The target is the gamma-butyrobetaine hydroxylase-like N-terminal domain-containing protein from Poribacteria bacterium.

Target sequence: MNEYQPVEIRRLSNSLFIQWKDGIESECTYRILRQNCPCARCDALRIEKNPLQILPSEEYWEELQIVNIQKVGKYAIRIQWSDGHKTGIYTYDFLRELIEL

Starting minibinder: SVRIRVNLRVLGKDLPLDFEAESKDEVAAEFLFEFHEAAENNGLDIDNAKIKFGNPIEIIATLDSGERYRITILFLDLKKFSADKIRITIEPQ

Folding the sequences together gives this model.
Amino acid sequence: MNEYQPVEIRRLSNSLFIQWKDGIESECTYRILRQNCPCARCDALRIEKNPLQILPSEEYWEELQIVNIQKVGKYAIRIQWSDGHKTGIYTYDFLRELIEL
Amino acid sequence: SVRIRVNLRVLGKDLPLDFEAESKDEVAAEFLFEFHEAAENNGLDIDNAKIKFGNPIEIIATLDSGERYRITILFLDLKKFSADKIRITIEPQ
């Protein structure tokens, strides 16, 4: 069985808090979560390395919130962002590895 | 939005899916949600799924039995988003 199972997921003011079944607690800022969104469009943008890409302002990141979290099976969540982005499925393995970086 | 209907066969069981997506970018997320609902309804336990983005979108689903399936979401027309231009297939890996 995958040891990376959350027992609690909580939205804080600017970060996502996760308490894991193995007793570890993690916190990941919304900025990091959104910048690393694993959906097809976001992944393609990271791979293309477009130097003409217009980057969001610091105000955008400061205001970014999670509007909804939806469980996907027993291994992932779908995050709906306040910027309207709702295509990312974050596996628990991905979340655990992202926070440990 | 586009309504997508497909039947997938996993371990001898039919998994009918019927879902909507607002754009190509949302198809994988909506598909995975509905796929897991259908699998659970048929007593199948999906342990993990990995997504390789692109065209086609490839999803490798691993069941708790250890069996793996490759799901392919293929967009047949890069400019037209419609159900008749989206092909979803599954095969054992």
């Amino acid at each position: 069985m995958n040891e990376y199972q959350p027992v609690e997921i909580r939205r804080l003011s600017n970060s996502l808090f996760i308490q894991w079944k193995d007793g570890i607690e993690s916190e990941c800022t919304y900025r990091i979560l959104r910048q690393n969104c694993p959906c097809a469009r976001c992944d393609a943008l990271r791979i293309e390395k477009n130097p003409l890409q217009i980057l969001p302002s610091e105000e955008y990141w400061e205001e970014l919130q999670i509007v909804n979290i939806q469980k996907v099976g027993k291994y992932a969540i779908r995050i709906q962002w306040s910027d309207g982005h709702k295509t990312g499925i974050y596996t628990y393995d991905f979340l655990r590895e992202l926070i440990e970086l | 939005s586009v309504r997508i209907r497909v039947n997938l066969r996993v371990l001898g069981k039919d998994l009918p899916l019927d879902f909507e997506a607002e754009s190509k970018d949302e198809v994988a997320a909506e598909f995975l949600f509905e796929f897991h609902e259908a699998a659970e309804n048929n007593g199948l336990d999906i342990d993990n799924a990995k997504i390789k983005f692109g065209n086609p979108i490839e999803i490798i689903a691993t069941l708790d039995s250890g069996e793996r399936y490759r799901i392919t979401i293929l967009f047949l027309d890069l400019k037209k988003f419609s159900a008749d231009k989206i092909r979803i297939t599954i095969e054992p890996q």

None of these binders has been made or tested; their structures and binding effects are all predictions.

Does F to S at position 53 reduce the binder's predicted affinity for the target?

Prediction: No, it stays about the same. The binder has no reliable placement on the target with either an aromatic ring or a small hydroxyl group in this loop. The starting design remains the baseline, the best design so far, on which the next mutation is made.

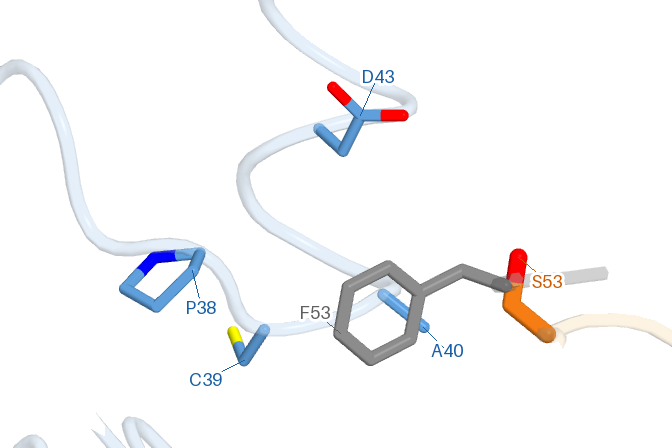
F to S at position 53, with the old side chain gray, the new one orange, and target P38, C39, A40 and D43 blue. Dashes in these pictures mark polar contacts in a single prediction; the text counts only contacts that most of the models share.

Gain, loss or no change in modelled binding from A to Y at position 29?

Prediction: Loss. The mutation puts a much larger side chain on the binder's first helix, but neither version docks convincingly, so contacts cannot explain the result.

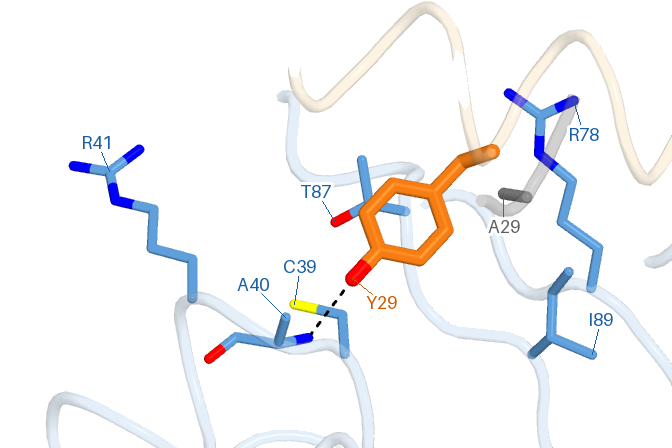
A to Y at position 29, with target residues including R78, T87 and I89.

With A to M at position 49, is binding expected to be stronger or weaker?

Prediction: Weaker. A long, flexible side chain replaces a methyl group on the binder's third strand. The binding mode stays uncertain, and so does the cause.

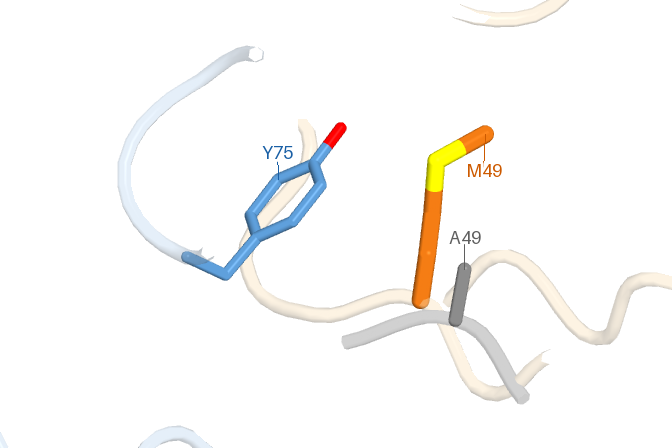
A to M at position 49, with target Y75.

Does L to K at position 32 leave computed binding better or worse than the baseline's?

Prediction: Worse. A charge may be unwelcome at this hydrophobic spot on the first helix, though there are no dependable contacts to confirm it.

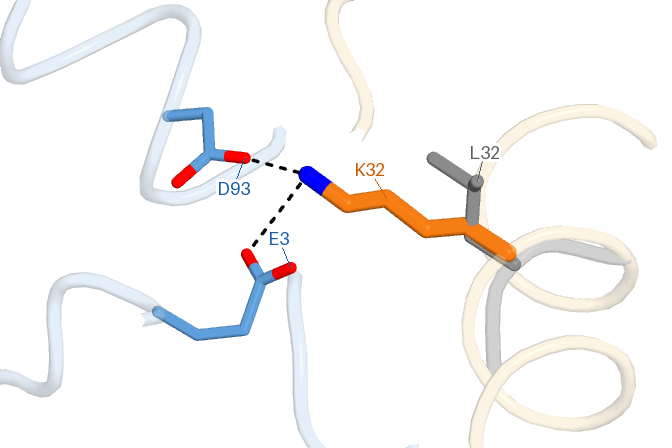
L to K at position 32, with the old binder laid onto the new pose and target E3 and D93 shown.

Does H to F at position 36 reduce predicted affinity?

Prediction: Yes. Phenylalanine keeps a ring on the first helix but gives up histidine's ability to form hydrogen bonds. Neither version settles into a clear position on the target.

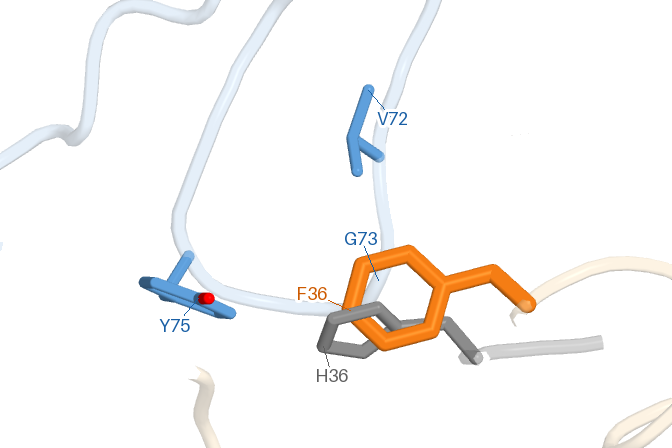
H to F at position 36, with target V72, G73 and Y75.

Gain, loss or no change in modelled binding from F to M at position 33?

Prediction: Gain. The binder now docks in a credible way, with M33 on its first helix resting against target Q70 and R78. Flexible methionine probably fits along these long side chains more easily than a rigid ring does. This design becomes the baseline.

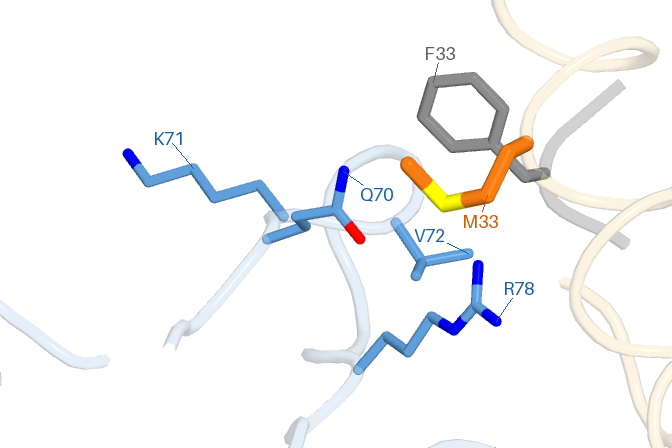
F to M at position 33, with target Q70, K71, V72 and R78.

With N to F at position 48, is binding expected to be stronger or weaker?

Prediction: Weaker. N48, on the binder's third strand, only grazes target M1 and Y75, yet with phenylalanine the docking becomes uncertain again. Such light contacts do not account for the loss.

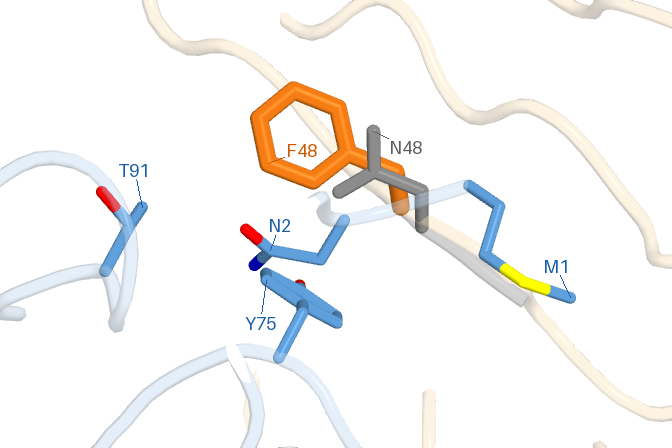
N to F at position 48, with target M1, N2, Y75 and T91.

Does M to Q at position 33 leave computed binding better or worse than the baseline's?

Prediction: Worse. Glutamine forms hydrogen bonds to target Q70 and R78 and still lies against R78, but methionine's packing against Q70 is gone. Binder I51 also loses touch with target I89. The site seems to prefer a flexible nonpolar side chain, perhaps because new hydrogen bonds merely replace ones made with water. M33 stays.

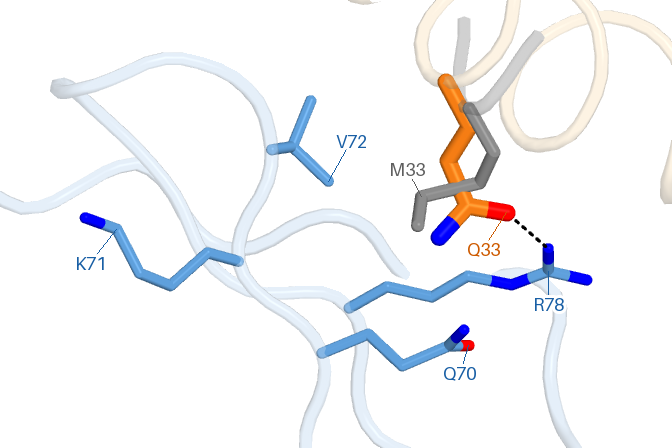
M to Q at position 33, with target Q70, K71, V72 and R78.

Does S to G at position 65 reduce predicted affinity?

Prediction: No, it is about unchanged. Neither residue in this binder loop makes lasting contact with the target. Elsewhere, binder D47 gains a hydrogen bond to the backbone of target M1, while binder I51 leaves target I89. The mutation is not kept.

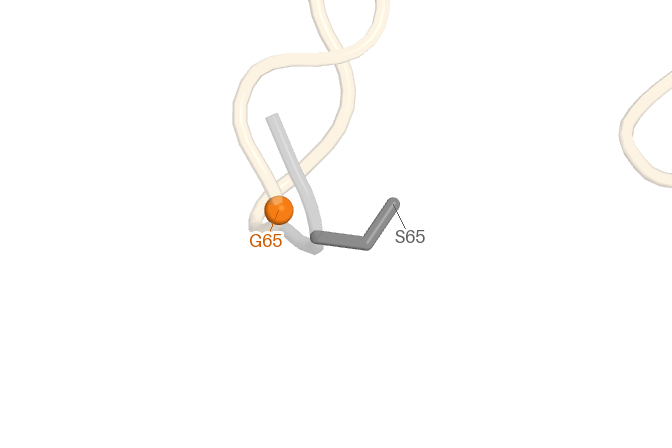
S to G at position 65, with no target residue near enough to draw.

Gain, loss or no change in modelled binding from N to I at position 48?

Prediction: A large loss. Asparagine's faint contact with target M1 and Y75 gives way to a binder with no clear placement. Both hydrophobic replacements fare poorly, which suggests that asparagine's polarity or backbone preferences help shape this part of the binder.

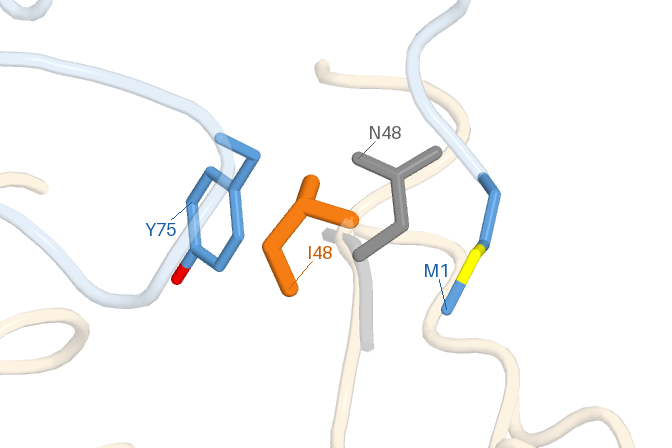
N to I at position 48, with target M1 and Y75.

With H to L at position 36, is binding expected to be stronger or weaker?

Prediction: Much weaker. In the baseline, binder H36 sits against target G73 and Y75 and forms a hydrogen bond to Y75. With leucine, no reliable docking remains. Like phenylalanine earlier, leucine cannot make that bond, so a polar group probably matters here.

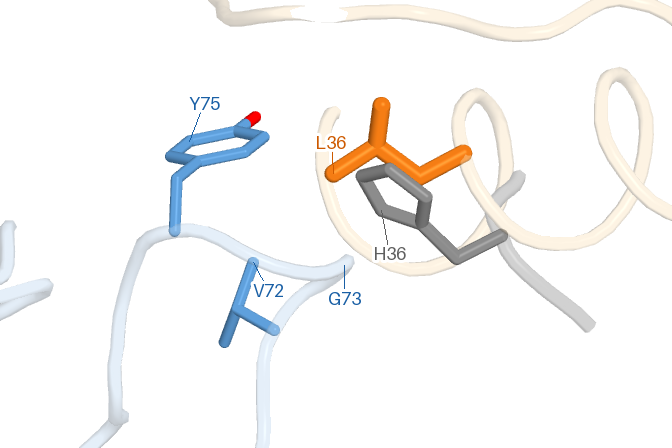
H to L at position 36, with target V72, G73 and Y75.

With M33 in the binder, does F to S at position 53 leave computed binding better or worse than the baseline's?

Prediction: Neither; it looks about equal. Phenylalanine touches target C39 and A40, while serine reaches only A40. Binder D47 gains a hydrogen bond to the backbone of target M1, and binder A29 loses contact with target R78. The ring appears to contribute little, but the baseline stands.

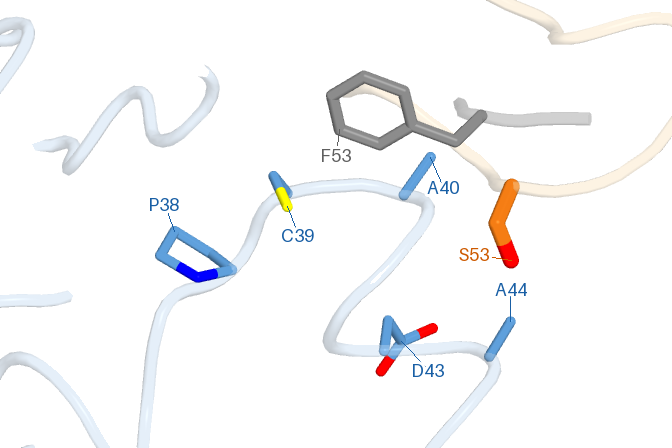
F to S at position 53, with target P38, C39, A40, D43 and A44.

Does H to T at position 36 reduce predicted affinity?

Prediction: No, it raises it greatly. Threonine keeps the packing and hydrogen bond with target Y75, and leans on target V72 instead of G73. Nearby, binder I46 meets target Y75, binder D47 meets target N2, and binder N48 forms a hydrogen bond to target D93. Binder A29 and I51 lose their contacts with target R78 and I89, respectively.

Threonine offers a hydroxyl suited to the tyrosine and a methyl suited to the valine, and its smaller size may let the neighboring loop and strand settle closer. This step sets the new baseline.

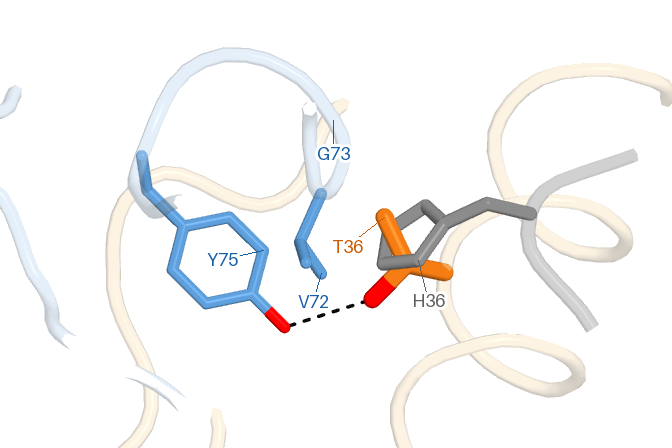
H to T at position 36, with target V72, G73 and Y75.

Gain, loss or no change in modelled binding from K to N at position 79?

Prediction: No real change. This binder loop position has no persistent target contact, with or without its positive charge. Binder D25 comes to rest against target R41, with no evident benefit, and K79 is retained in the binder.

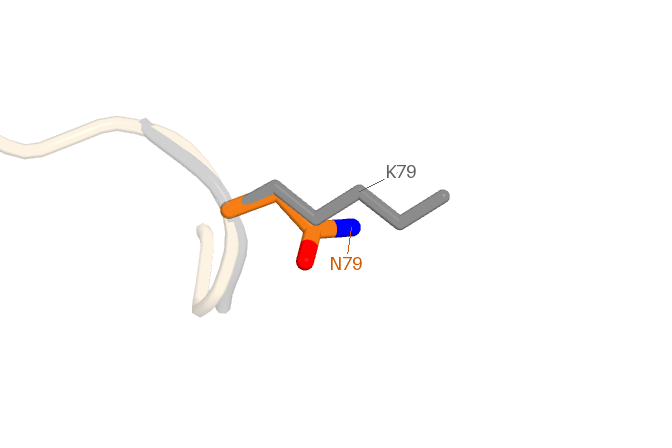
K to N at position 79, with no target residue near enough to draw.

With M33 and T36 in the binder, is F to S at position 53 expected to make binding stronger or weaker?

Prediction: Stronger. Phenylalanine lies against target P38, C39, A40 and D43. Serine instead nestles against A40, D43 and A44, and forms hydrogen bonds to D43 through both its side chain and its backbone. Binder D25, M33 and I51 gain contacts with target R41, I89 and A40, respectively. Meanwhile, binder A29 parts from target I89, and binder N48 loses its bond to target D93.

The same mutation is neutral in the earlier steps, where serine makes no bond to target D43. Binder T36 may seat the interface so that this loop can reach the aspartate. S53 joins the baseline.

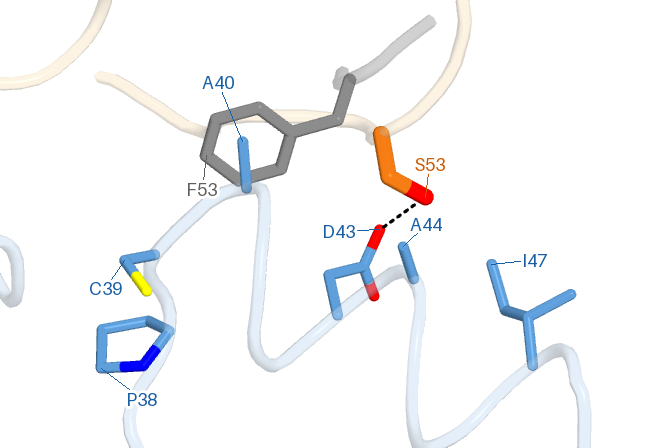
F to S at position 53, with target P38, C39, A40, D43, A44 and I47.

Does S to T at position 53 leave computed binding better or worse than the baseline's?

Prediction: Worse. Threonine still touches target A40, D43 and A44, but trades the hydrogen bonds with D43 for bonding to the backbone of A40. Renewed contact between binder A29 and target I89 does not make up for it. The extra methyl probably disturbs the geometry that lets serine engage the aspartate, so serine stays.

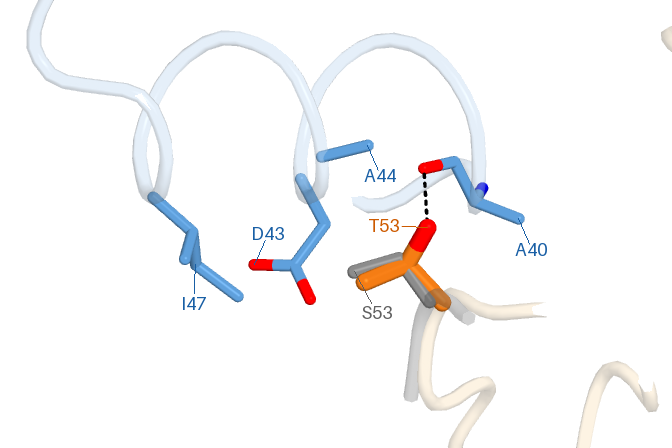
S to T at position 53, with target A40, D43, A44 and I47.

Does D to E at position 45 reduce predicted affinity?

Prediction: No, it leaves it about as it is. Either acid in this binder loop forms a salt bridge with target K74, whose flexible side chain can presumably accommodate the difference in length. The baseline keeps D45.

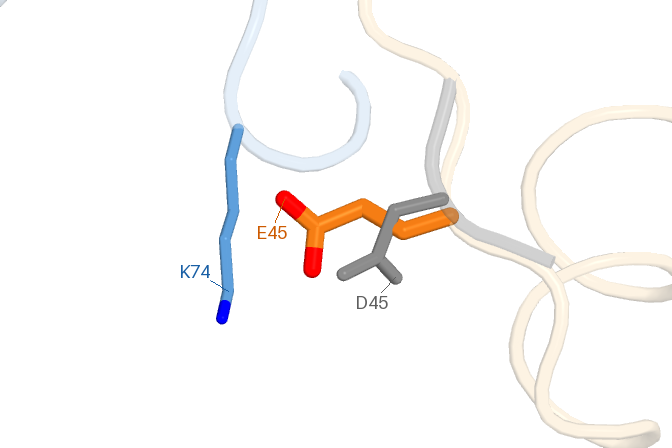
D to E at position 45, with target K74.

The best design overall carries F to M at position 33, H to T at position 36 and F to S at position 53, and is predicted to bind far better than the starting design.

Final sequence: SVRIRVNLRVLGKDLPLDFEAESKDEVAAEFLMEFTEAAENNGLDIDNAKIKSGNPIEIIATLDSGERYRITILFLDLKKFSADKIRITIEPQ

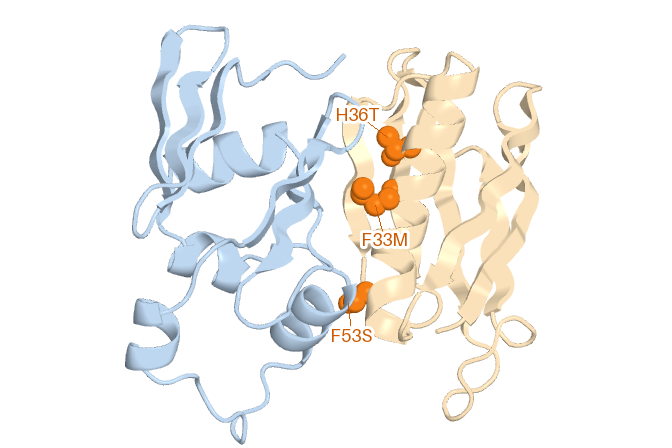
The final complex, with the target pale blue, the binder pale orange and the side chains that differ from the start as orange spheres.

What does this target want from a binder?

The predictions favor an interface built around binder positions 33, 36 and 53. Position 33 does best with flexible, nonpolar methionine, lying across target Q70, V72, R78 and I89. Position 36 suits a compact side chain, threonine, that can pack against target V72 while forming a hydrogen bond to Y75. With those in place, position 53 favors a small serine bonded to target D43.

Around them, an acid of either length at binder position 45 pairs with target K74. The final model also shows binder E30 in a salt bridge with target R78, binder L32 against target I89, and binder I46 and A49 against target Y75.

The predictions argue against phenylalanine or glutamine at binder position 33, large nonpolar residues at 36 or 48, and threonine at 53. Tyrosine at 29, lysine at 32 and methionine at 49 are also disfavored, though only tried in the starting design. A mutation that looks neutral can be worth revisiting once the rest of the interface has changed.